# Antibody Fv designs against a Maribacter DUF7668 domain-containing protein

Target sequence (residues written without a prefix): MIDNDMHQLAYNLNNELLDYINHRNLNKLNSNYGITSAMFEEIEEVINDVGVDLKKVGLKIKGGKLLDIWEFDELNGYGVEVDLITINGERTDLTLITELDKVGEGYKLEYRQLGVM

Starting Fv (heavy chain H: and light chain L:, each numbered sequentially): VH: QVQLVQSGAEVKKPGASVKVSCKASGYRLSTYVRSWVRQAPGQGIEWMGWISQSDGETNYAQKVQGRVTMTTDRSTSTAYMDLRSLRSDDTAVYYCARSFILGNDRFPPLFHMDVWGQGTTVTVSS VL: DVVMTQSPLSLPVTLGQPASISCRSSQSLYTGKRGGRLNWFQQRPGQSPRRLIYKTDNLLSGVPDRFSGSGSGTDFTLKISRVEAEDVGFYYCMQSVQTSPTFGGGTKVEIK

Folding the sequences together gives this model.
């Protein structure tokens, strides 16, 4: 069972990651999430494939479900699935997949994949 | 737009083989696998396996293991399903579908099948 | 293998009336997550299946709001609030929690 603090942390970090994606903040994507420019090109291509032009409209976490989060069997972190809509509320069918990995006494969010679920 | 276009209908005798093609367009292939399912007349849907578009890795359903080979040709964006030693109960409509799957053992597999081909009818009769 | 059981097998409905389709799995479709990994597909006569809903209650793009999904654990439901002529066809649930997805046997929706 995932406690409320862990949900809130995952939500906050995925929102930050989305903010950097929406604004093409390549420096923060790299420094905070290890996302290289080549990785970001792949992210943009997936977004374009579902008919979303990131230059015109951003993405946000879909309401109605907070996050799908579960602890790994190894007990060293959490998997997170984040369903996305456009800022305007339109369905995208996109899911952002991240990990919340234990680092010392805290956690670090790692980008895994963006795709259609 | 994303499309999957399959090869035409086939009529085969027991013991023969069939190779169905599935050409993809309108999406980046490296993030998806190509799944194959079949639907016998008046029956439900049965999953047969998938092949990775990026590295050719396969996963076959146990029921068809040993009789099926799935391949891909990245230059034409085409996946193939070759089913051998055909039996009358292999008579079905065969579908390909695009599926997303994680390349990480820590996540459950994801088989969402969001885009499907038009289907290929394979009839096996003596 | 996870066995998916649908009911009813045939569902005649009057136009404009609601329809409800049940799907039961032989084991929980949760993997420690909310919503469960249960998908719903529609197959209109002569067409390929089309995915309507993923993870229990998430509608795909282009799916009308009259469709909804619900459920938990092993018991799942697809509802159509007001059946239209275009809703005729077969409906299938599918689990995606195993390495091999499995489908329910299908429910035929028809206008009476």
């Amino acid at each position: 069972m995932i406690d409320n603090d862990m949900h809130q942390l995952a939500y906050n970090l995925n929102n930050e990651l989305l903010d950097y994606i929406n604004h093409r903040n390549l420096n923060k994507l790299n420094s905070n999430y290890g996302i290289t420019s080549a990785m970001f090109e792949e992210i943009e291509e997936v977004i374009n494939d579902v008919g979303v032009d990131l230059k015109k409209v951003g993405l946000k976490i879909k309401g109605g479900k907070l996050l799908d989060i579960w602890e790994f069997d190894e007990l060293n972190g959490y998997g997170v699935e984040v369903d996305l809509i456009t800022i305007n509320g339109e369905r995208t069918d996109l899911t952002l997949i991240t990990e919340l990995d234990k680092v010392g006494e805290g956690y670090k969010l790692e980008y895994r994949q963006l795709g259609v679920m | 737009q994303v499309q999957l276009v399959q090869s035409g209908a086939e009529v085969k005798k027991p013991g023969a083989s069939v190779k169905v093609s599935c050409k993809a367009s309108g999406y980046r292939l490296s993030t998806y696998v190509r799944s194959w399912v079949r639907q016998a007349p008046g029956q439900g849907i049965e999953w047969m396996g998938w092949i990775s578009q990026s590295d050719g890795e396969t996963n076959y359903a146990q029921k068809v293991q040993g009789r099926v080979t799935m391949t891909t040709d990245r230059s034409t964006s085409t996946a193939y399903m070759d089913l051998r030693s055909l039996r009358s109960d292999d008579t079905a409509v065969y579908y390909c579908a695009r599926s997303f799957i994680l390349g990480n053992d820590r996540f459950p597999p994801l088989f969402h099948m969001d885009v499907w081909g038009q289907g290929t009818t394979v009839t096996v009769s003596s | 293998d996870v066995v998916m059981t649908q009911s009813p097998l045939s569902l005649p409905v009057t136009l404009g009336q609601p329809a409800s389709i049940s799907c039961r799995s032989s084991q929980s479709l949760y993997t420690g997550k909310r919503g469960g990994r249960l998908n719903w597909f529609q197959q209109r006569p002569g067409q390929s299946p089309r995915r309507l809903i993923y993870k229990t209650d998430n509608l795909l793009s282009g799916v009308p709001d009259r469709f909804s999904g619900s459920g938990s654990g092993t018991d799942f439901t697809l509802k159509i609030s007001r059946v239209e002529a275009e809703d005729v066809g077969f409906y299938y649930c599918m689990q995606s929690v195993q390495t091999s997805p499995t489908f329910g046997g299908g429910t035929k929706v028809e206008i009476k």

All structures and effects on binding described here were computed, not measured.

## 1. H:F100L + H:N104S

These CDR-H3 replacements left predicted binding essentially unchanged from the starting design, which remained the baseline. Leucine lay against Q113 and G115 as phenylalanine had, suggesting that this strand did not require an aromatic partner. Serine kept the asparagine's hydrogen bond to E99 but no longer reached R112.

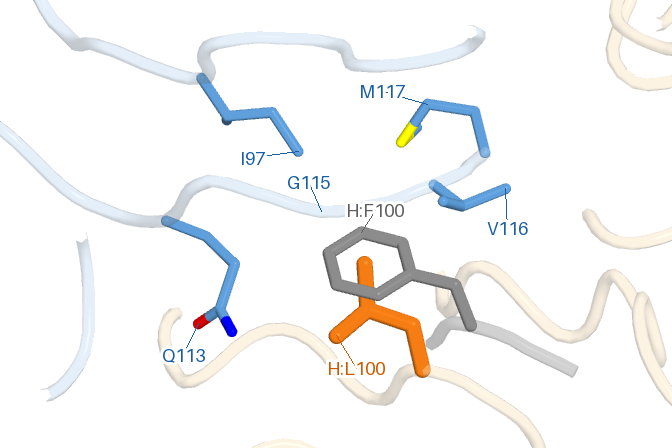
H:F100L near Q113 and G115, with the old side chain in gray, the new one in orange and target residues in blue. Dashes in these pictures mark polar contacts in a single prediction; the text goes by what most predictions agree on, which may be fewer bonds.

## 2. H:T31Y + H:P108K + L:L60Y + L:S61Q

The predicted effect was neutral, and the baseline stood. In CDR-L2, L:Y60 kept its backbone hydrogen bond to R91 and added contact with M117, while L:Q61 held D93 through its backbone alone. H:Y31 in CDR-H1 reached E42, but H:K108 in CDR-H3 lost the proline's contact with W70. Gains and losses may have offset each other.

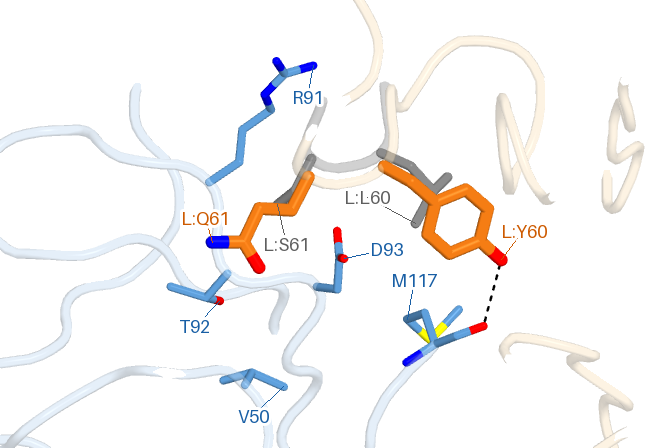
L:S61Q and L:L60Y beside R91, D93 and M117.

## 3. H:L102H + L:G32N + L:L59Y

This variant was predicted to impair binding and was set aside. In CDR-H3, H:H102 stayed against I97 and hydrogen-bonded to E81, but gave up the leucine's contact with Q113. L:Y59 exchanged packing against R91 for a backbone hydrogen bond, and L:N32 in CDR-L1 only grazed W70. H:N104 and H:P108 also lost contact with R112 and W70, respectively, so the new polar bonds may not have repaid the lost packing.

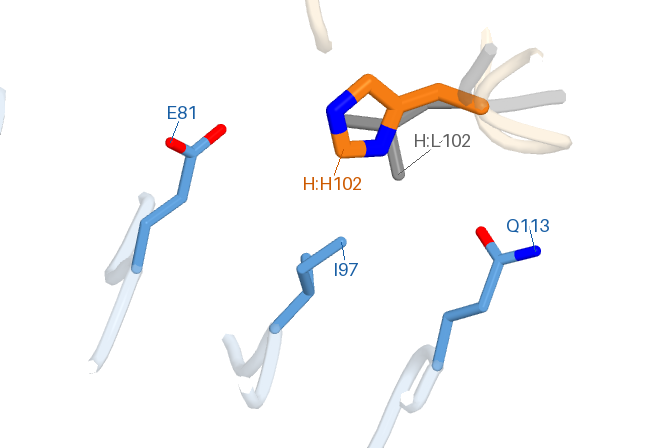
H:L102H among E81, I97 and Q113.

## 4. H:L110M + L:R37T + L:Y54D + L:S61L

Predicted binding was much weaker, and the variant was dropped. It could not be placed reliably on the target, so its contacts were unknown. In the baseline, H:L110 and the framework residue L:Y54 had rested against M117, L:R37 had formed a salt bridge with E81, and L:S61 had hydrogen-bonded to D93. Removing a positive charge and adding a negative one near an acidic surface was a plausible cause, though no replacement was tested alone.

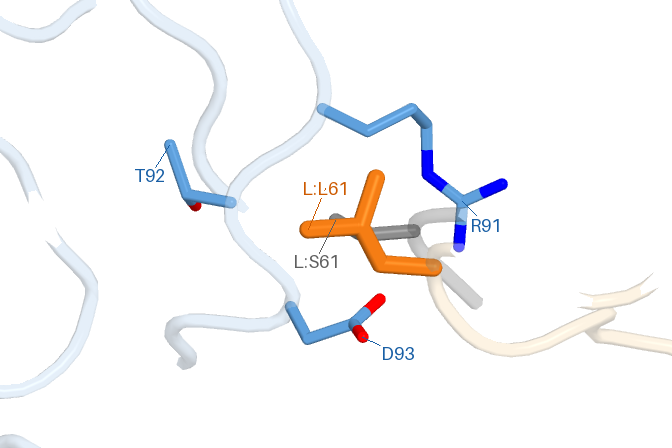
L:S61L with R91, T92 and D93.

## 5. H:G103M + L:D57G

The pair made no appreciable difference to predicted binding and was not kept. Methionine in CDR-H3 only skimmed Q113, as glycine had. L:D57G removed a CDR-L2 salt bridge with K65, which suggested that this ion pair contributed little.

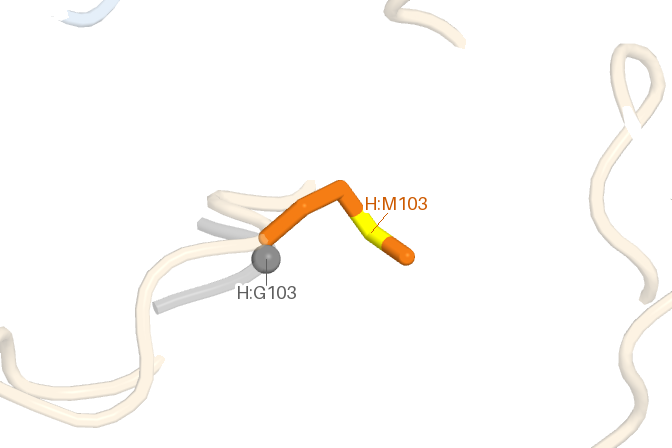
H:G103M, with no target residue near enough to be drawn.

## 6. H:F100T + H:F107Y

Binding was computed to be about the same, leaving the baseline in place. The smaller H:T100 lost G115 and only brushed Q113. H:Y107 preserved the phenylalanine's packing against W70, F72, G79, I97 and E99, and gained a hydrogen bond to the V80 backbone while losing R112. This largely nonpolar patch appeared to accept either ring.

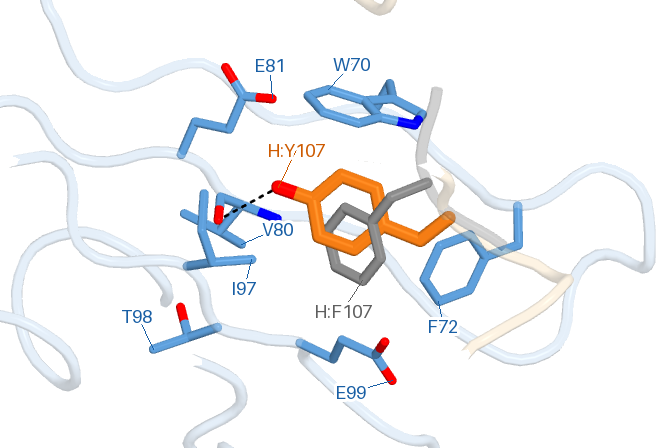
H:F107Y surrounded by W70, F72, V80, I97 and E99.

## 7. L:G32Q + L:L59V

The predicted effect was negligible, and neither replacement was retained. L:Q32 reached the target's N-terminal M1, where glycine had been only faintly in contact with I69. L:V59 traded packing against R91 for a backbone hydrogen bond. H:H112 and H:D114 lost their packing against V116, with no evident net cost.

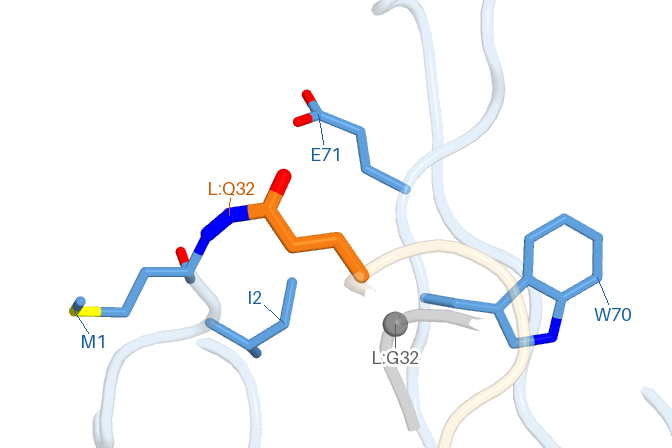
L:G32Q near M1, I2, W70 and E71.

## 8. H:Y27K + H:R106Y + H:F107Y

This combination was computed to be unfavorable and was discarded. H:R106 had formed salt bridges with E99 and D101 and a hydrogen bond with N76, whereas the uncharged tyrosine only lay against F72 and L75. The footprint of H:Y107 shrank to W70 and I97, and H:K27 in CDR-H1 remained peripheral. Since H:F107Y had been tolerated in variant 6, losing the arginine was the likelier cause.

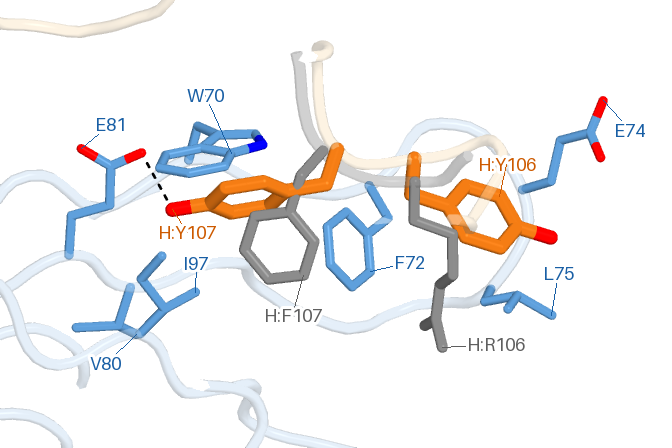
H:F107Y and H:R106Y near W70, F72, L75 and I97.

## 9. L:G35P + L:N58R

Predicted binding was stronger, and this variant became the baseline. In CDR-L2, L:N58 had hydrogen-bonded to K62; the longer, positively charged arginine lay along L66 and formed salt bridges with D68 and D83. L:K55 released D83, which gained a hydrogen bond from L:Y54. L:P35 made only light contact with W70 but may have stiffened CDR-L1. The charge match was the more visible explanation, although the replacements were not separated.

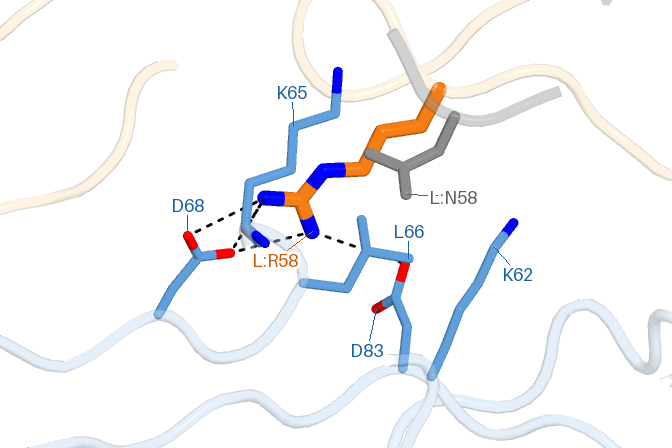
L:N58R beside K62, L66, D68 and D83.

## 10. L:K55S + L:L60V

These CDR-L2 replacements were predicted to impair binding, so variant 9 remained the baseline. Serine, short and neutral, could not maintain the lysine's salt bridges with D68 and E81, and L:Y54 lost its hydrogen bond to D83. L:V60 also drew back from D93. Weaker pairing with the acidic strands probably mattered most.

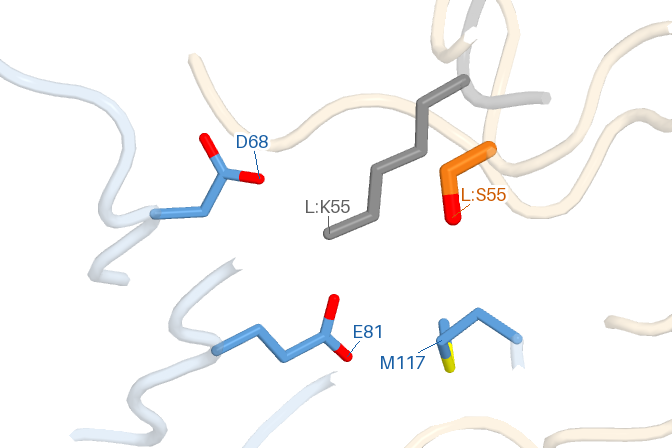
L:K55S with D68, E81 and M117.

## 11. H:F100L + H:P109I + H:M113G + L:R34Q

The predicted effect was positive, and all four replacements entered the baseline. H:L100 rested against Q113 and G115, where phenylalanine in variant 9 had contacted I97, Q113 and M117. Its neighbor H:I101 gained a backbone hydrogen bond to Q113, while H:L110 and L:Y54 lost M117. L:Q34 met W70 as arginine had.

H:109 and H:113 made no persistent target contact before or after, so the contacts did not fully explain the gain. H:F100L had been part of a neutral variant earlier, and exchanging a proline and introducing a glycine may have let CDR-H3 settle differently.

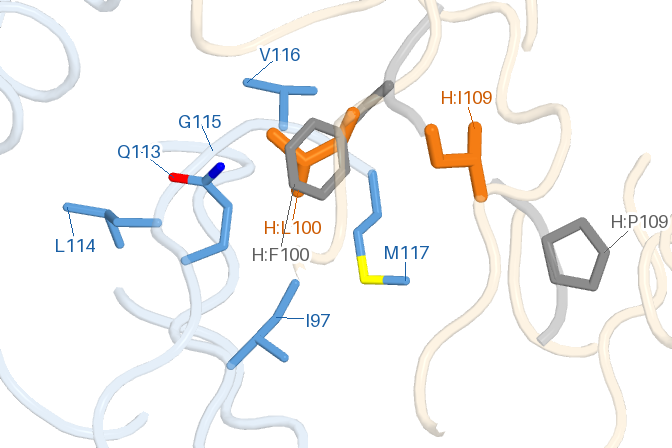
H:F100L and H:P109I, shown with I97 and the Q113 to M117 segment.

## 12. H:Y32I + H:H112L + L:L59W + L:S61G

This set was computed to be unfavorable relative to variant 11 and was not adopted. H:I32 lacked the hydroxyl with which tyrosine could hydrogen-bond to the V116 backbone, and H:L112 loosened the histidine's contact with M117. L:G61 kept only its backbone bond to D93, while L:W59 gained one to R91. H:N104 also lost E99. A poorer hold on the target's C-terminus was one likely contributor.

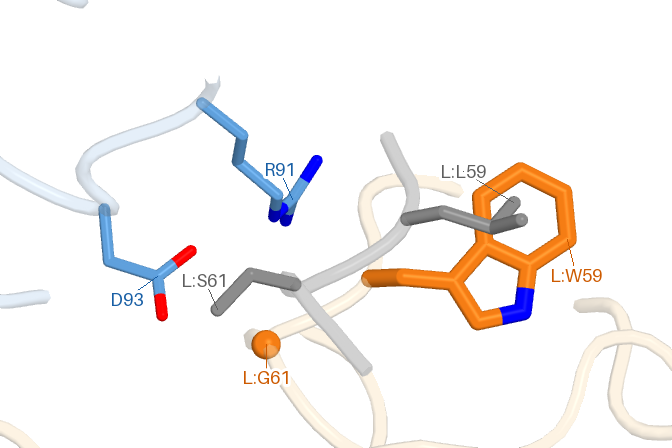
L:S61G and L:L59W next to R91 and D93.

## 13. H:T31Y + H:H112I + L:L59Y

Predicted binding was weaker, and variant 11 stayed the baseline. H:Y31 made fuller contact than threonine with V46 and Q113 and hydrogen-bonded to the L114 backbone, while L:Y59 formed a backbone bond to R91. H:I112, however, retreated from M117, as leucine had in variant 12. That recurring loss suggested a preference for histidine, though both variants also placed a bulky aromatic residue at L:59.

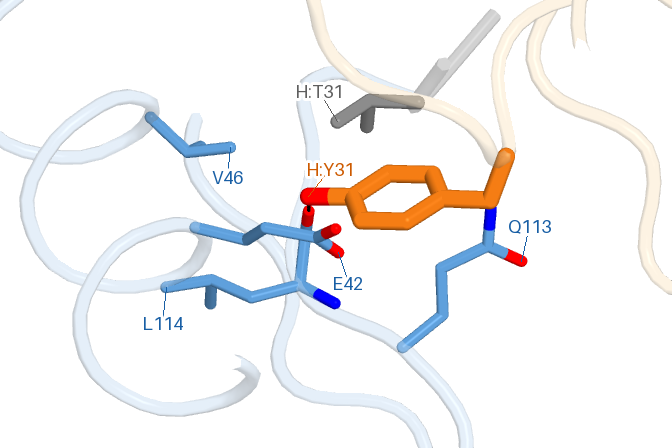
H:T31Y among E42, V46, Q113 and L114.

## 14. H:R106Y + L:L59Q + L:S61D

The predicted effect was strongly negative, and the baseline was unchanged. H:Y106 kept F72 but forfeited the arginine's bonds to N76, E99 and D101, as in variant 8. L:D61 replaced the serine's side-chain hydrogen bond with a negative charge close to D93, and L:Q59 remained marginal. Lost attraction at one acidic site and added repulsion at another could account for the size of the drop.

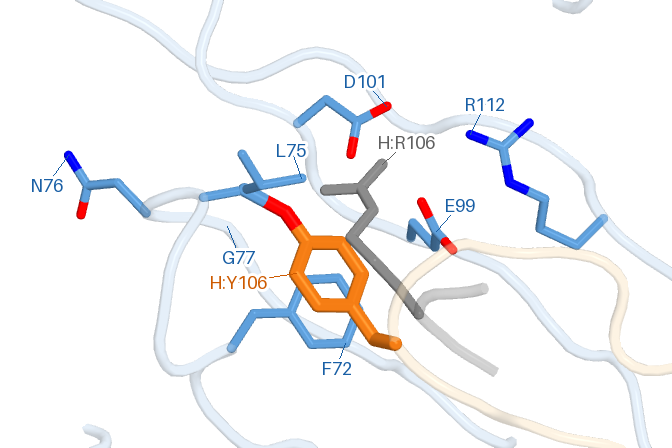
H:R106Y near F72, N76, E99 and D101.

## 15. H:L100I + L:K33T + L:R37K + L:Y54R

These replacements were predicted to impair binding and were left behind. The contacts offered no clear reason. H:I100 added M117 to its partners, L:T33 reached I2 and the I69 backbone, and L:K37 preserved the salt bridge with E81. L:R54 formed a salt bridge with D83 in place of the tyrosine's hydrogen bond and packing. It may have crowded a site already served by L:K55 and L:R58.

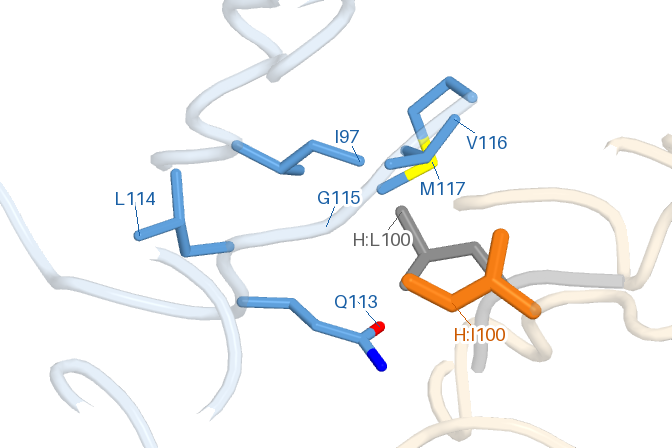
H:L100I alongside Q113, G115 and M117.

## 16. H:N104S + L:K33G + L:L60A

This variant was predicted to improve binding and replaced the baseline. H:S104 kept the hydrogen bond to E99, and L:G33, like the lysine before it, only skirted W70. L:A60 retained its backbone bond to R91 but lost contact with D93. Nearby, L:K55 regained D83, L:L59 settled against R91 and L:V63 made a backbone bond to it, while hydrogen bonds from L:Y54 to D83 and from the L:S61 side chain to D93 disappeared. Smaller side chains may have let the light chain reseat, but no single replacement could be credited.

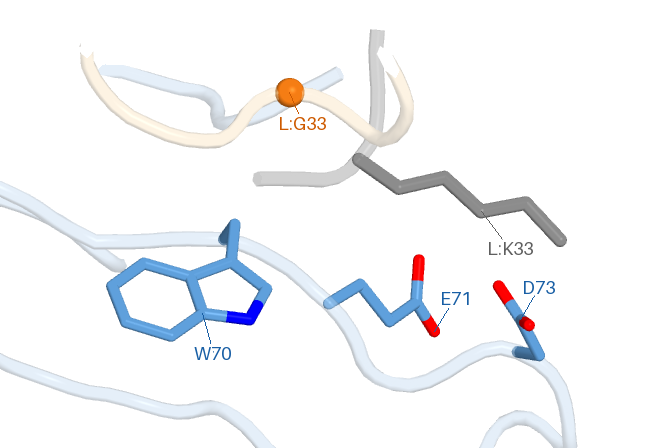
L:K33G near W70, E71 and D73.

## The final design and what the predictions favored

Variant 16 was the best overall, with a confidently modelled interface and much stronger predicted binding than the start. It carried H:F100L + H:N104S + H:P109I + H:M113G + L:K33G + L:R34Q + L:G35P + L:N58R + L:L60A.

Final sequence: VH: QVQLVQSGAEVKKPGASVKVSCKASGYRLSTYVRSWVRQAPGQGIEWMGWISQSDGETNYAQKVQGRVTMTTDRSTSTAYMDLRSLRSDDTAVYYCARSLILGSDRFPILFHGDVWGQGTTVTVSS VL: DVVMTQSPLSLPVTLGQPASISCRSSQSLYTGGQPGRLNWFQQRPGQSPRRLIYKTDRLASGVPDRFSGSGSGTDFTLKISRVEAEDVGFYYCMQSVQTSPTFGGGTKVEIK

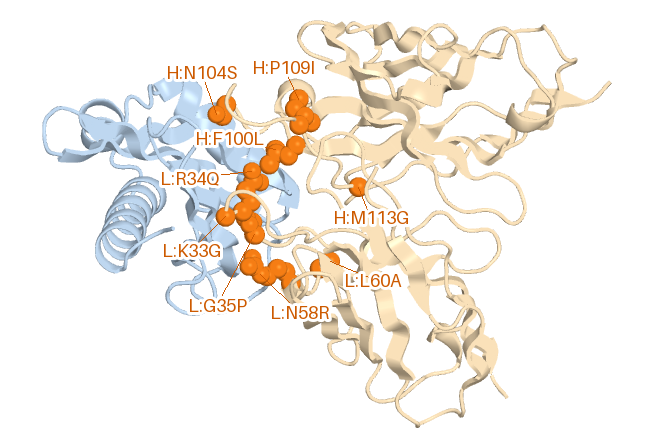
The final complex, with the target in pale blue, the binder in pale orange and side chains that differ from the start as orange spheres.

Above all, the predictions favored long, positively charged side chains facing the target's acidic groups: L:K55, L:R58 and L:R37 at the D68, E81 and D83 cluster, and H:R106 at E99 and D101. H:R28 paired similarly with the helix residues E42 and E45, but was never varied.

Nonpolar contacts came from an aromatic ring at H:107 against W70 and F72, and from leucines at H:102 against I97 and H:100 along Q113 to M117. H:Y32 and H:H112 held the C-terminal V116 and M117, and a small polar residue at H:104 sufficed for E99. R91 and D93 were bound largely through the backbone of L:60, L:61 and L:63, where alanine at L:60 and serine at L:61 served well.

Because every variant combined replacements, the cautions are inferences. The predictions argued against removing the charge at H:106 or L:55, placing acidic residues at L:54 or L:61, making H:112 aliphatic, or putting a bulky aromatic residue at L:59. Extra contacts alone were a poor guide, and a further arginine at L:54 brought no evident predicted benefit.